The target is Cu-Zn superoxide dismutase, a eukaryotic enzyme that converts superoxide to oxygen and hydrogen peroxide.

Target sequence: MVKAVAVVRGDSTVKGIVTFEQASESEPTTVSWEISGNDPNALRGFHIHQFGDNTNGCTSAGPHFNPFGKNHGAPEDSERHVGDLGNITTDANGVAKGAKQDSLIKLFGENSILGRTVVVHSGTDDLGKGGHPDSLKTGNAGGRPACGVIGFSS

The binder was a nanobody, numbered sequentially here rather than by an antibody scheme.

Starting sequence: QVQLQESGGGLVQAGGSLRLSCAASGSISEFLLVGWYRQAPGKQRELVAHSFRGSSTEYADSVKGRFTISRDNAKNTVYLQMNSLKPEDTAVYYCNALRKSSGGKEYYYWGQGTQVTVSS

Here is the predicted structure of the unmutated complex.
């Protein structure tokens, strides 16, 4: 069992916590989040980016974590970045709280997400299906109002 | 401007079924997503289901296995099939949709709501 956490914040009202748990490398990873300060009743892109580098805020985290060189997609697509976790949904108070399992992100091995950055985007991830030039790269999800480096948790 | 109008609400006994419809004034193929939310008395509005362009769907945990969202592009209508209804499903149900422009600007549309009441 490995547990990880990211404290998501930035130069914005968006803030919160994302947790990750994985029993073993062969088991799915459970991702849980509670993030406030967003627009109400909206979808926001939710991705793991390659670098745990916050020296230039969330921009220095680099691109989506994509160790296998694929196009951007939905979490359920075979064609997706490892970091492509889709959208989180905000409630009437602008709070996104939820959990899901993912089979592609890992807390073990050389493609572990530990030391990388989770980013909550300013717009909706089109899941590679928006028909925009950036759909297959970023899901046209907009800017990066908040992010956090993923570290070991107790 | 796109308008959304829900129908199919009503009173139903626990264990029963209802099918909600949401008619759009324009083509539903233009939307990145369509969905259903609900609001029970004294509660905040909550997601029930989303259907993304393509095959992706998402359901609230409380309705998984009982509710099914679907689209009919020919009729420009979104459906919510609700089976095995429970008193806690009592709420006003709202259809919504998202259109995203080429410039990335997001346009959300909401219907007026339809009441669903599940009696025990």
């Amino acid at each position: 069992m490995v547990k990880a956490v990211a404290v998501v914040r930035g130069d914005s009202t968006v803030k919160g916590i994302v947790t990750f748990e994985q029993a073993s490398e062969s088991e799915p990873t459970t991702v849980s989040w509670e993030i406030s300060g967003n627009d109400p009743n909206a979808l926001r892109g939710f991705h793991i980016h390659q670098f745990g580098d916050n020296t230039n805020g969330c921009t220095s985290a680099g691109p989506h974590f994509n160790p296998f060189g694929k196009n951007h997609g939905a979490p359920e697509d075979s064609e997706r970045h490892v970091g492509d976790l889709g959208n989180i949904t905000t409630d009437a108070n602008g709070v996104a709280k939820g959990a899901k399992q993912d089979s592609l992100i890992k807390l073990f091995g050389e493609n572990s997400i530990l030391g990388r950055t989770v980013v909550v985007h300013s717009g909706t991830d089109d899941l590679g299906k928006g028909g925009h030039p950036d759909s297959l790269k970023t899901g046209n999800a907009g800017g990066r109002p908040a992010c956090g480096v993923i570290g070991f948790s107790s | 401007q796109v308008q959304l109008q829900e129908s199919g609400g009503g009173l139903v006994q626990a264990g029963g079924s209802l099918r909600l419809s949401c008619a759009a004034s324009g083509s539903i193929s233009e939307f990145l997503l369509v969905g259903w939310y609900r609001q029970a008395p004294g509660k905040q509005r909550e997601l029930v289901a989303h259907s993304f362009r393509g095959s992706s769907t998402e359901y609230a945990d409380s309705v998984k296995g009982r509710f099914t969202i679907s689209r009919d592009n020919a009729k420009n209508t979104v459906y919510l099939q609700m089976n095995s209804l429970k008193p806690e499903d009592t709420a006003v149900y709202y259809c919504n949709a998202l259109r995203k422009s080429s410039g990335g600007k997001e346009y959300y549309y909401w219907g007026q709501g339809t009441q669903v009441t599940v009696s025990s």

The target site combined a strand bearing hydrophobic L43 with largely polar loops around E76, T124 and N140. No binder described here was made or tested; all structures and outcomes were computed.

## Round 1: G104S and E106Y

Versus the starting design, G104S with E106Y was predicted to bind far worse. In CDR3, G104 had grazed target N140, while E106 had formed a salt bridge with target R44 and hydrogen bonds with T124. The variant could not be placed reliably, perhaps because tyrosine could not replace that carboxylate.

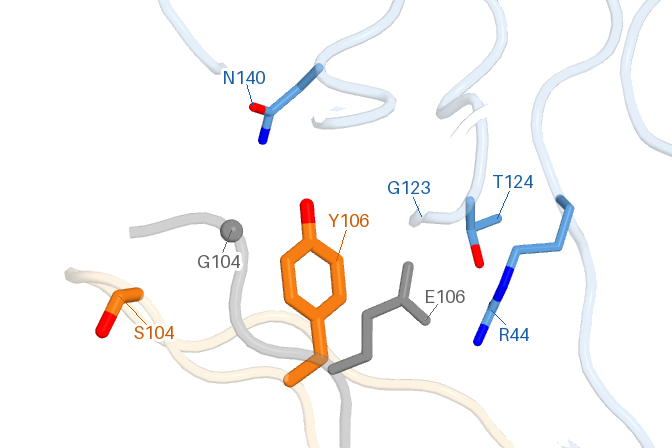
E106Y and G104S overlaid on the earlier pose near target R44, T124 and N140, with old side chains gray, new ones orange and target residues blue. Throughout, dashed lines are the polar contacts of just the one model drawn; a bond that most other predictions lack is treated as absent in the text.

## Round 2: L33V and S56R

The modelled complex with L33V and S56R was far looser, with no dependable pose. CDR1's L33 had rested against target L43, and CDR2's S56 had hydrogen-bonded to target E76. Arginine might suit that acid in charge yet be too bulky.

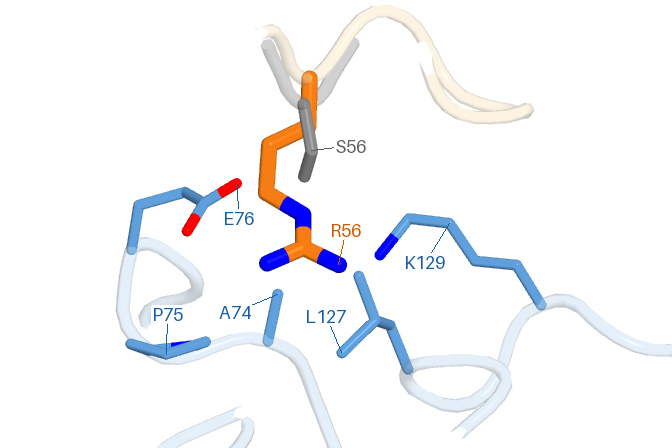
S56R overlaid on the earlier pose near target E76 and K129.

## Round 3: K100R and E106D

All told, the K100R and E106D variant was expected to bind far more weakly. CDR3's K100 had hydrogen-bonded to the target backbone at T124 and N140. Both changes preserved charge, yet the pose became uncertain, suggesting that side-chain length and shape mattered.

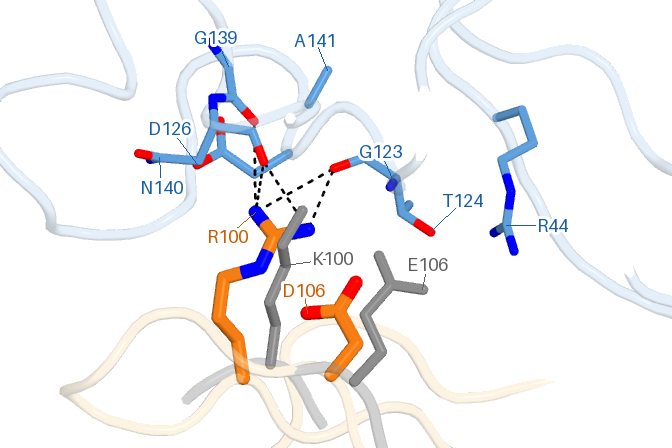
K100R and E106D near target R44, T124 and N140.

## Round 4: R53Y and L98S

With R53Y and L98S introduced, predicted affinity fell sharply. CDR2's R53 had brushed target K129 and G130, and CDR3's L98 had packed against target T124. Serine may have given up useful nonpolar contact, though no reliable pose showed this.

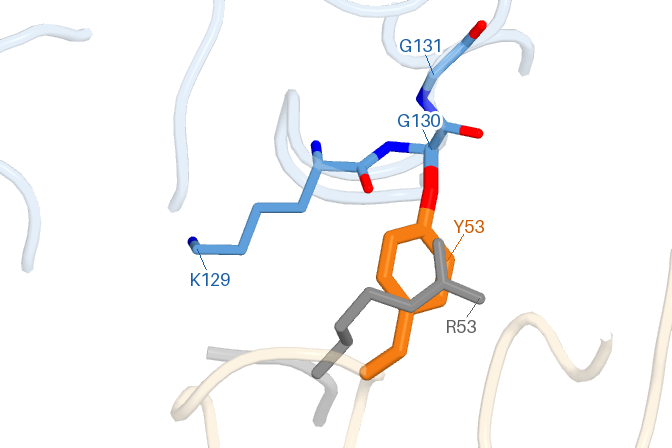
R53Y near target K129 and G130.

## Round 5: L32W and Y108W

Versus the running best, L32W with Y108W was predicted to bind far worse. CDR1's L32 had lain against target T124 and D126, while CDR3's Y108 had touched target A42 and hydrogen-bonded to T124. No clear pose emerged; either tryptophan may have crowded the site.

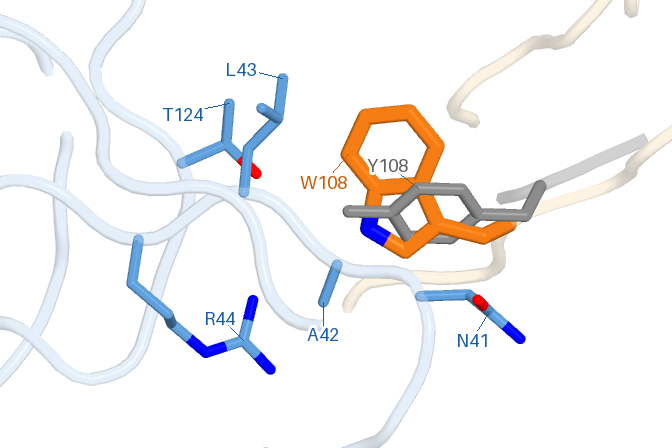
Y108W near target A42 and T124.

## Round 6: L33F and S102L

The complex bearing L33F and S102L was computed to be far looser, its geometry unresolved. Phenylalanine may have been too large beside target L43. CDR3's S102 had hydrogen-bonded to target H132 through its own backbone, which leucine could have shifted.

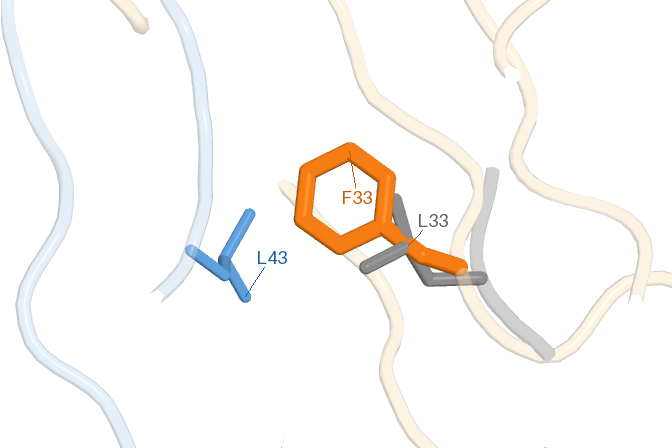
L33F overlaid on the earlier pose beside target L43.

## Round 7: L33P and R53N

The L33P and R53N variant was predicted to bind far more weakly and could not be positioned with confidence. Proline restricts the backbone and may have distorted CDR1 where it met target L43, although asparagine also removed a charge near target G130.

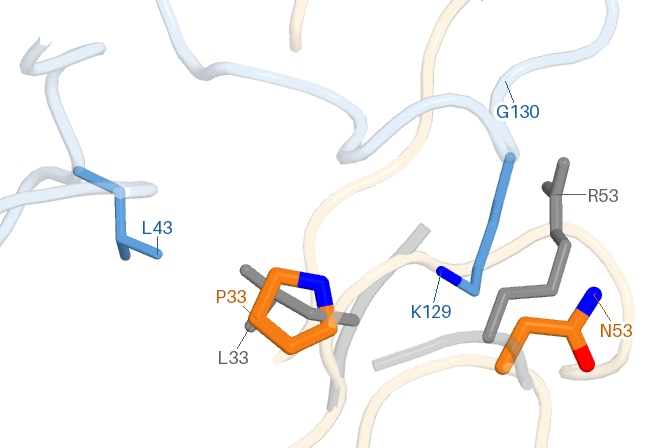
R53N and L33P overlaid on the earlier pose near target L43, K129 and G130.

## Round 8: S102N and E106R

With S102N and E106R introduced, computed affinity dropped steeply, leaving no trustworthy pose. Arginine plausibly repelled target R44 and disrupted the hydrogen bonds to T124; asparagine's effect near target H132 was unclear. The starting design remained the running best.

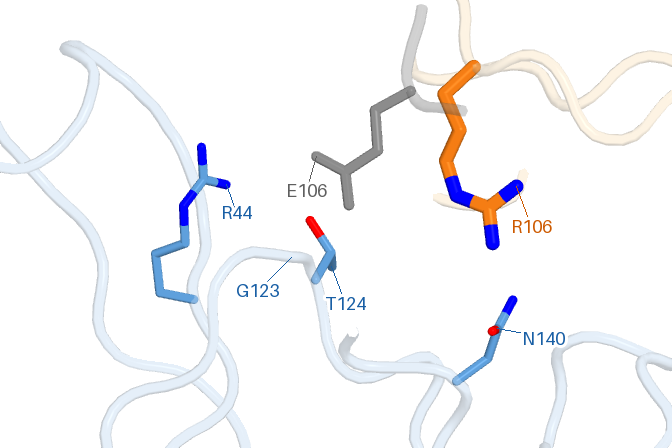
E106R overlaid on the earlier pose near target R44 and T124.

## Round 9: L33V and V34M

Versus the running best, L33V with V34M was predicted to bind far better, and both were carried forward. Valine kept the packing against target L43, while binder position 34 made no steady target contact before or after, so the contacts did not explain the gain. The result cast suspicion on S56R in round 2, unless valine depended on the methionine.

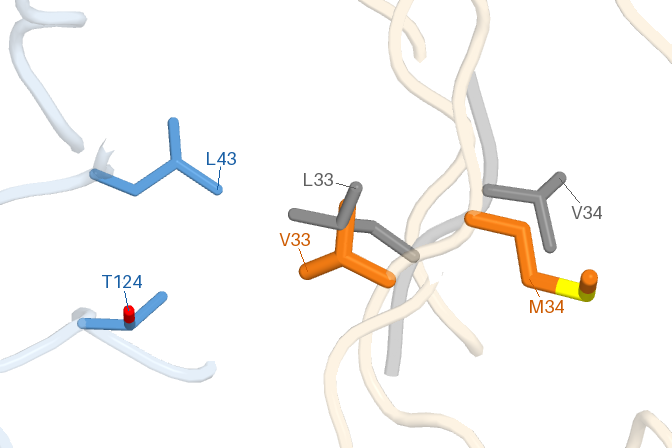
L33V and V34M with target L43 and T124.

## Round 10: F31L and Y108N

The modelled complex with F31L and Y108N was tighter, and this variant became the running best. Neither residue at CDR1 position 31 steadily touched the target, and asparagine gave up tyrosine's packing against target A42. Any benefit was presumably indirect.

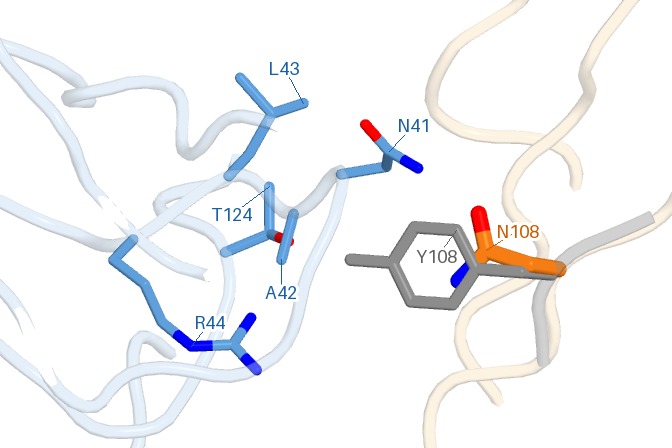
Y108N near target N41 and A42.

## Round 11: M34I and E58Y

Overall, the M34I and E58Y variant was expected to bind more weakly. Tyrosine lost the glancing contact of CDR2's E58 with target L43 and T89. Isoleucine, like methionine, had no steady target contact, but might have altered the nanobody's internal packing.

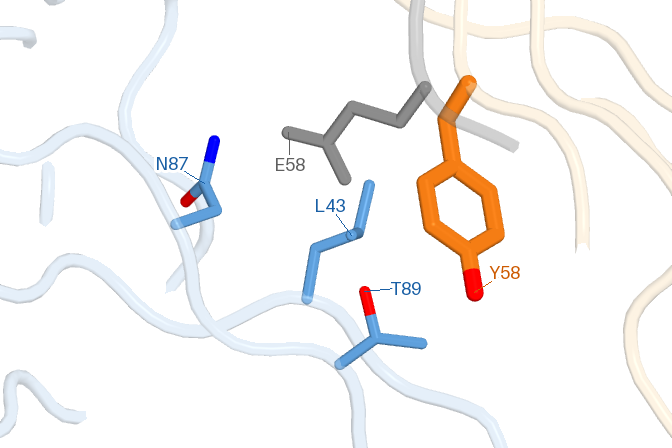
E58Y near target L43 and T89.

## Round 12: F52Q and N108A

With F52Q and N108A introduced, predicted affinity fell. CDR2's F52 had packed against target L43 and L127. Glutamine kept the latter contact and hydrogen-bonded to target N87 and the D125 backbone, but both it and binder V33 lost target L43, and binder K100 stopped packing against target N140. Binder position 108 still had no steady contact. The new polar bonds apparently did not repay the lost packing.

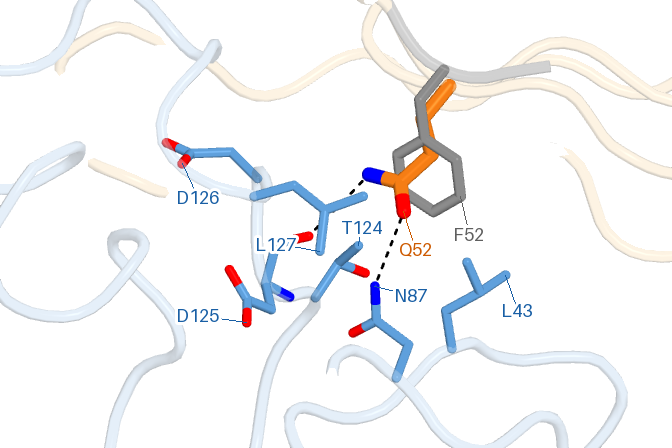
F52Q near target L43, N87, D125 and L127.

## Round 13: R53I and L98K

Versus the running best, R53I with L98K was predicted to bind about equally well and was not kept. Isoleucine traded the hydrogen bond that arginine by then made to the target's G130 backbone for packing against K129. Lysine left target T124 to touch L43 and hydrogen-bond to the N41 backbone. Gains and losses may have cancelled.

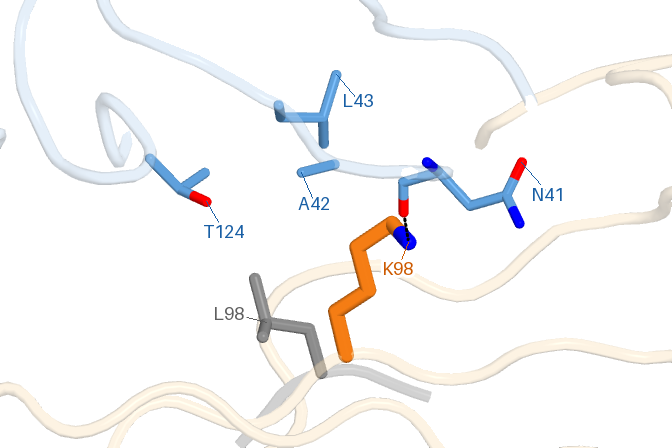
L98K near target N41, L43 and T124.

## Round 14: E58Q and K100N

The complex bearing E58Q and K100N was computed to be looser. Glutamine gained a hydrogen bond to target T89. Asparagine bonded to target H132 instead of T124 and N140, while the backbones of binder S101, G103 and G104 took up N140. This rearrangement may have been a poor substitute for lysine's long reach.

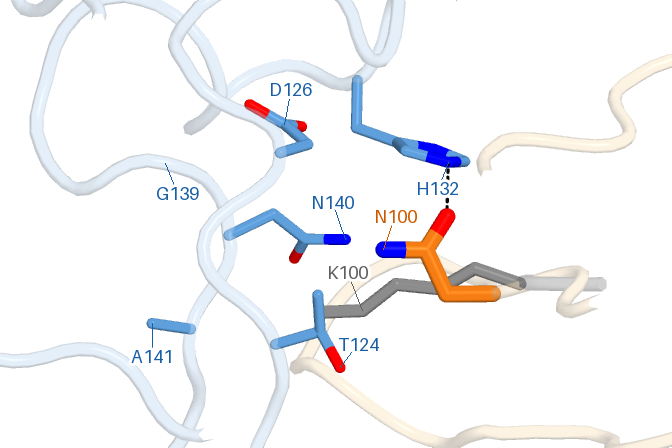
K100N near target T124, H132 and N140.

## Round 15: L32F and G54N

All told, the L32F and G54N variant was predicted to bind far more weakly. Binder L32 by then packed only against target D126, and phenylalanine added T124. However, CDR2 position 54 lost its light touch on target K129, and binder F52 and K100 lost packing against target L43 and N140, respectively. Added bulk may have displaced these contacts.

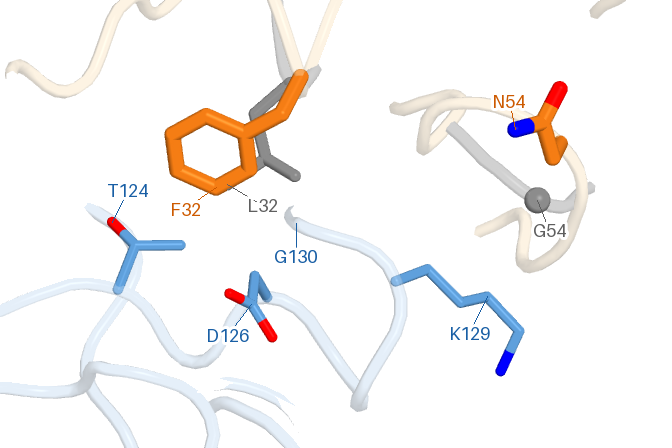
L32F and G54N near target T124, D126 and K129.

## Round 16: L32W and G54L

With L32W and G54L introduced, computed affinity fell sharply, and no reliable pose remained. Crowding near target D126 would fit every aromatic residue tried at binder position 32, but losing glycine's backbone freedom could also explain this round and the previous one.

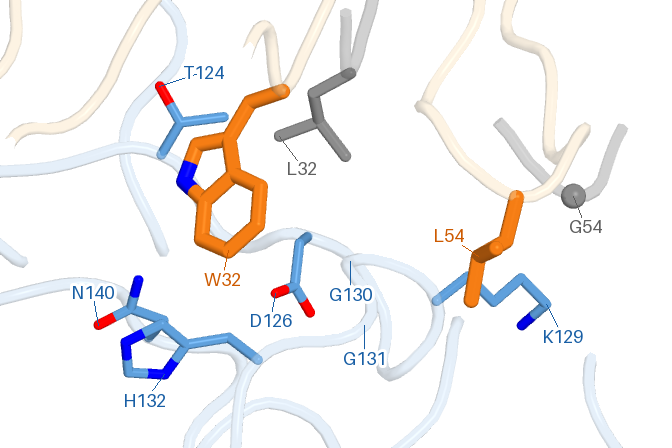
L32W and G54L near target T124, D126 and K129.

## Round 17: S56D and L98V

Versus the running best, S56D with L98V was expected to bind about as well and was not kept. Aspartate formed a salt bridge with target K129 and touched L127, but replaced the hydrogen bond to target E76 with likely repulsion from E76 and D77. The shorter valine scarcely reached target T124. These effects plausibly offset one another.

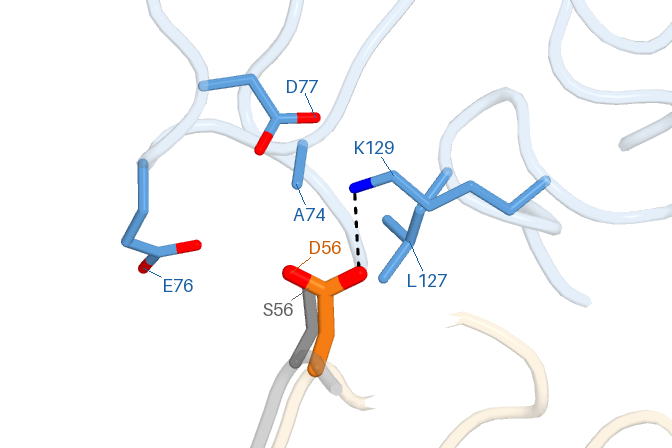
S56D near target E76, D77 and K129.

## Round 18: L32I and E58D

The modelled complex with L32I and E58D was tighter, and both changes were kept. Isoleucine shifted the packing from target D126 to T124, whose methyl group may better suit a nonpolar partner. Aspartate still grazed target T89 but no longer L43. Neither change was tried alone.

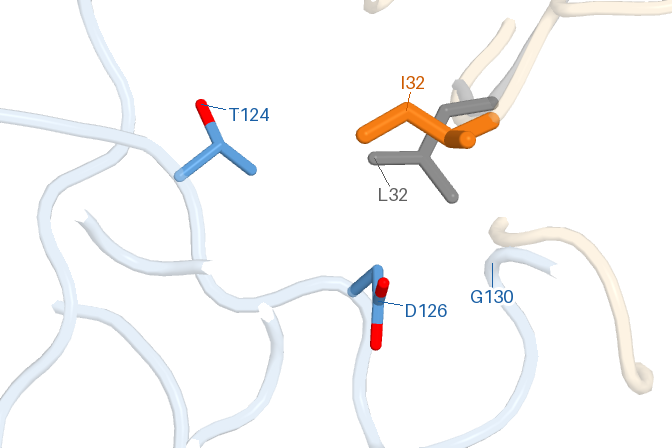
L32I near target T124 and D126.

## The overall best design

The best design carried F31L, L32I, L33V, V34M, E58D and Y108N. It was predicted to bind far better than the start, with a confidently modelled interface.

Final sequence: QVQLQESGGGLVQAGGSLRLSCAASGSISELIVMGWYRQAPGKQRELVAHSFRGSSTDYADSVKGRFTISRDNAKNTVYLQMNSLKPEDTAVYYCNALRKSSGGKEYNYWGQGTQVTVSS

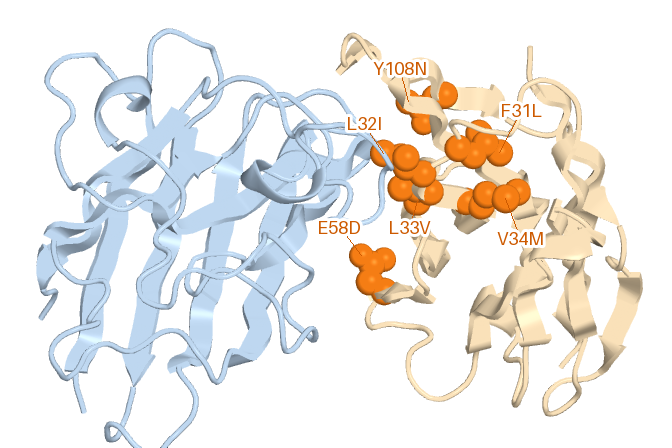
The final complex, with the target pale blue, the binder pale orange and changed side chains as orange spheres.

## What this target wants

The predictions favored nonpolar cover for target L43 and T124. Binder V33, H50 and aromatic F52 met the former, and medium-sized aliphatic I32 and L98 met the latter. Framework Y37, Q44 and L47 extended the interface to target N41, N93 and T89, respectively.

For the target's polar loops, the predictions favored lysine at binder position 100, reaching the backbone of target T124 and N140, and glutamate at 106, which still hydrogen-bonded to T124 in the final model although its salt bridge was gone. Binder S102 added a backbone bond to target H132. Binder L31, M34, D58 and N108 came in favorable pairs despite little target contact, while positions 53, 56 and 98 tolerated some alternatives.

The predictions disfavored variants with aromatics at binder positions 32 or 33, proline at 33, arginine at 56, or replacements for F52, G54, K100 or E106. Because changes always came in pairs, each of these warnings is an inference.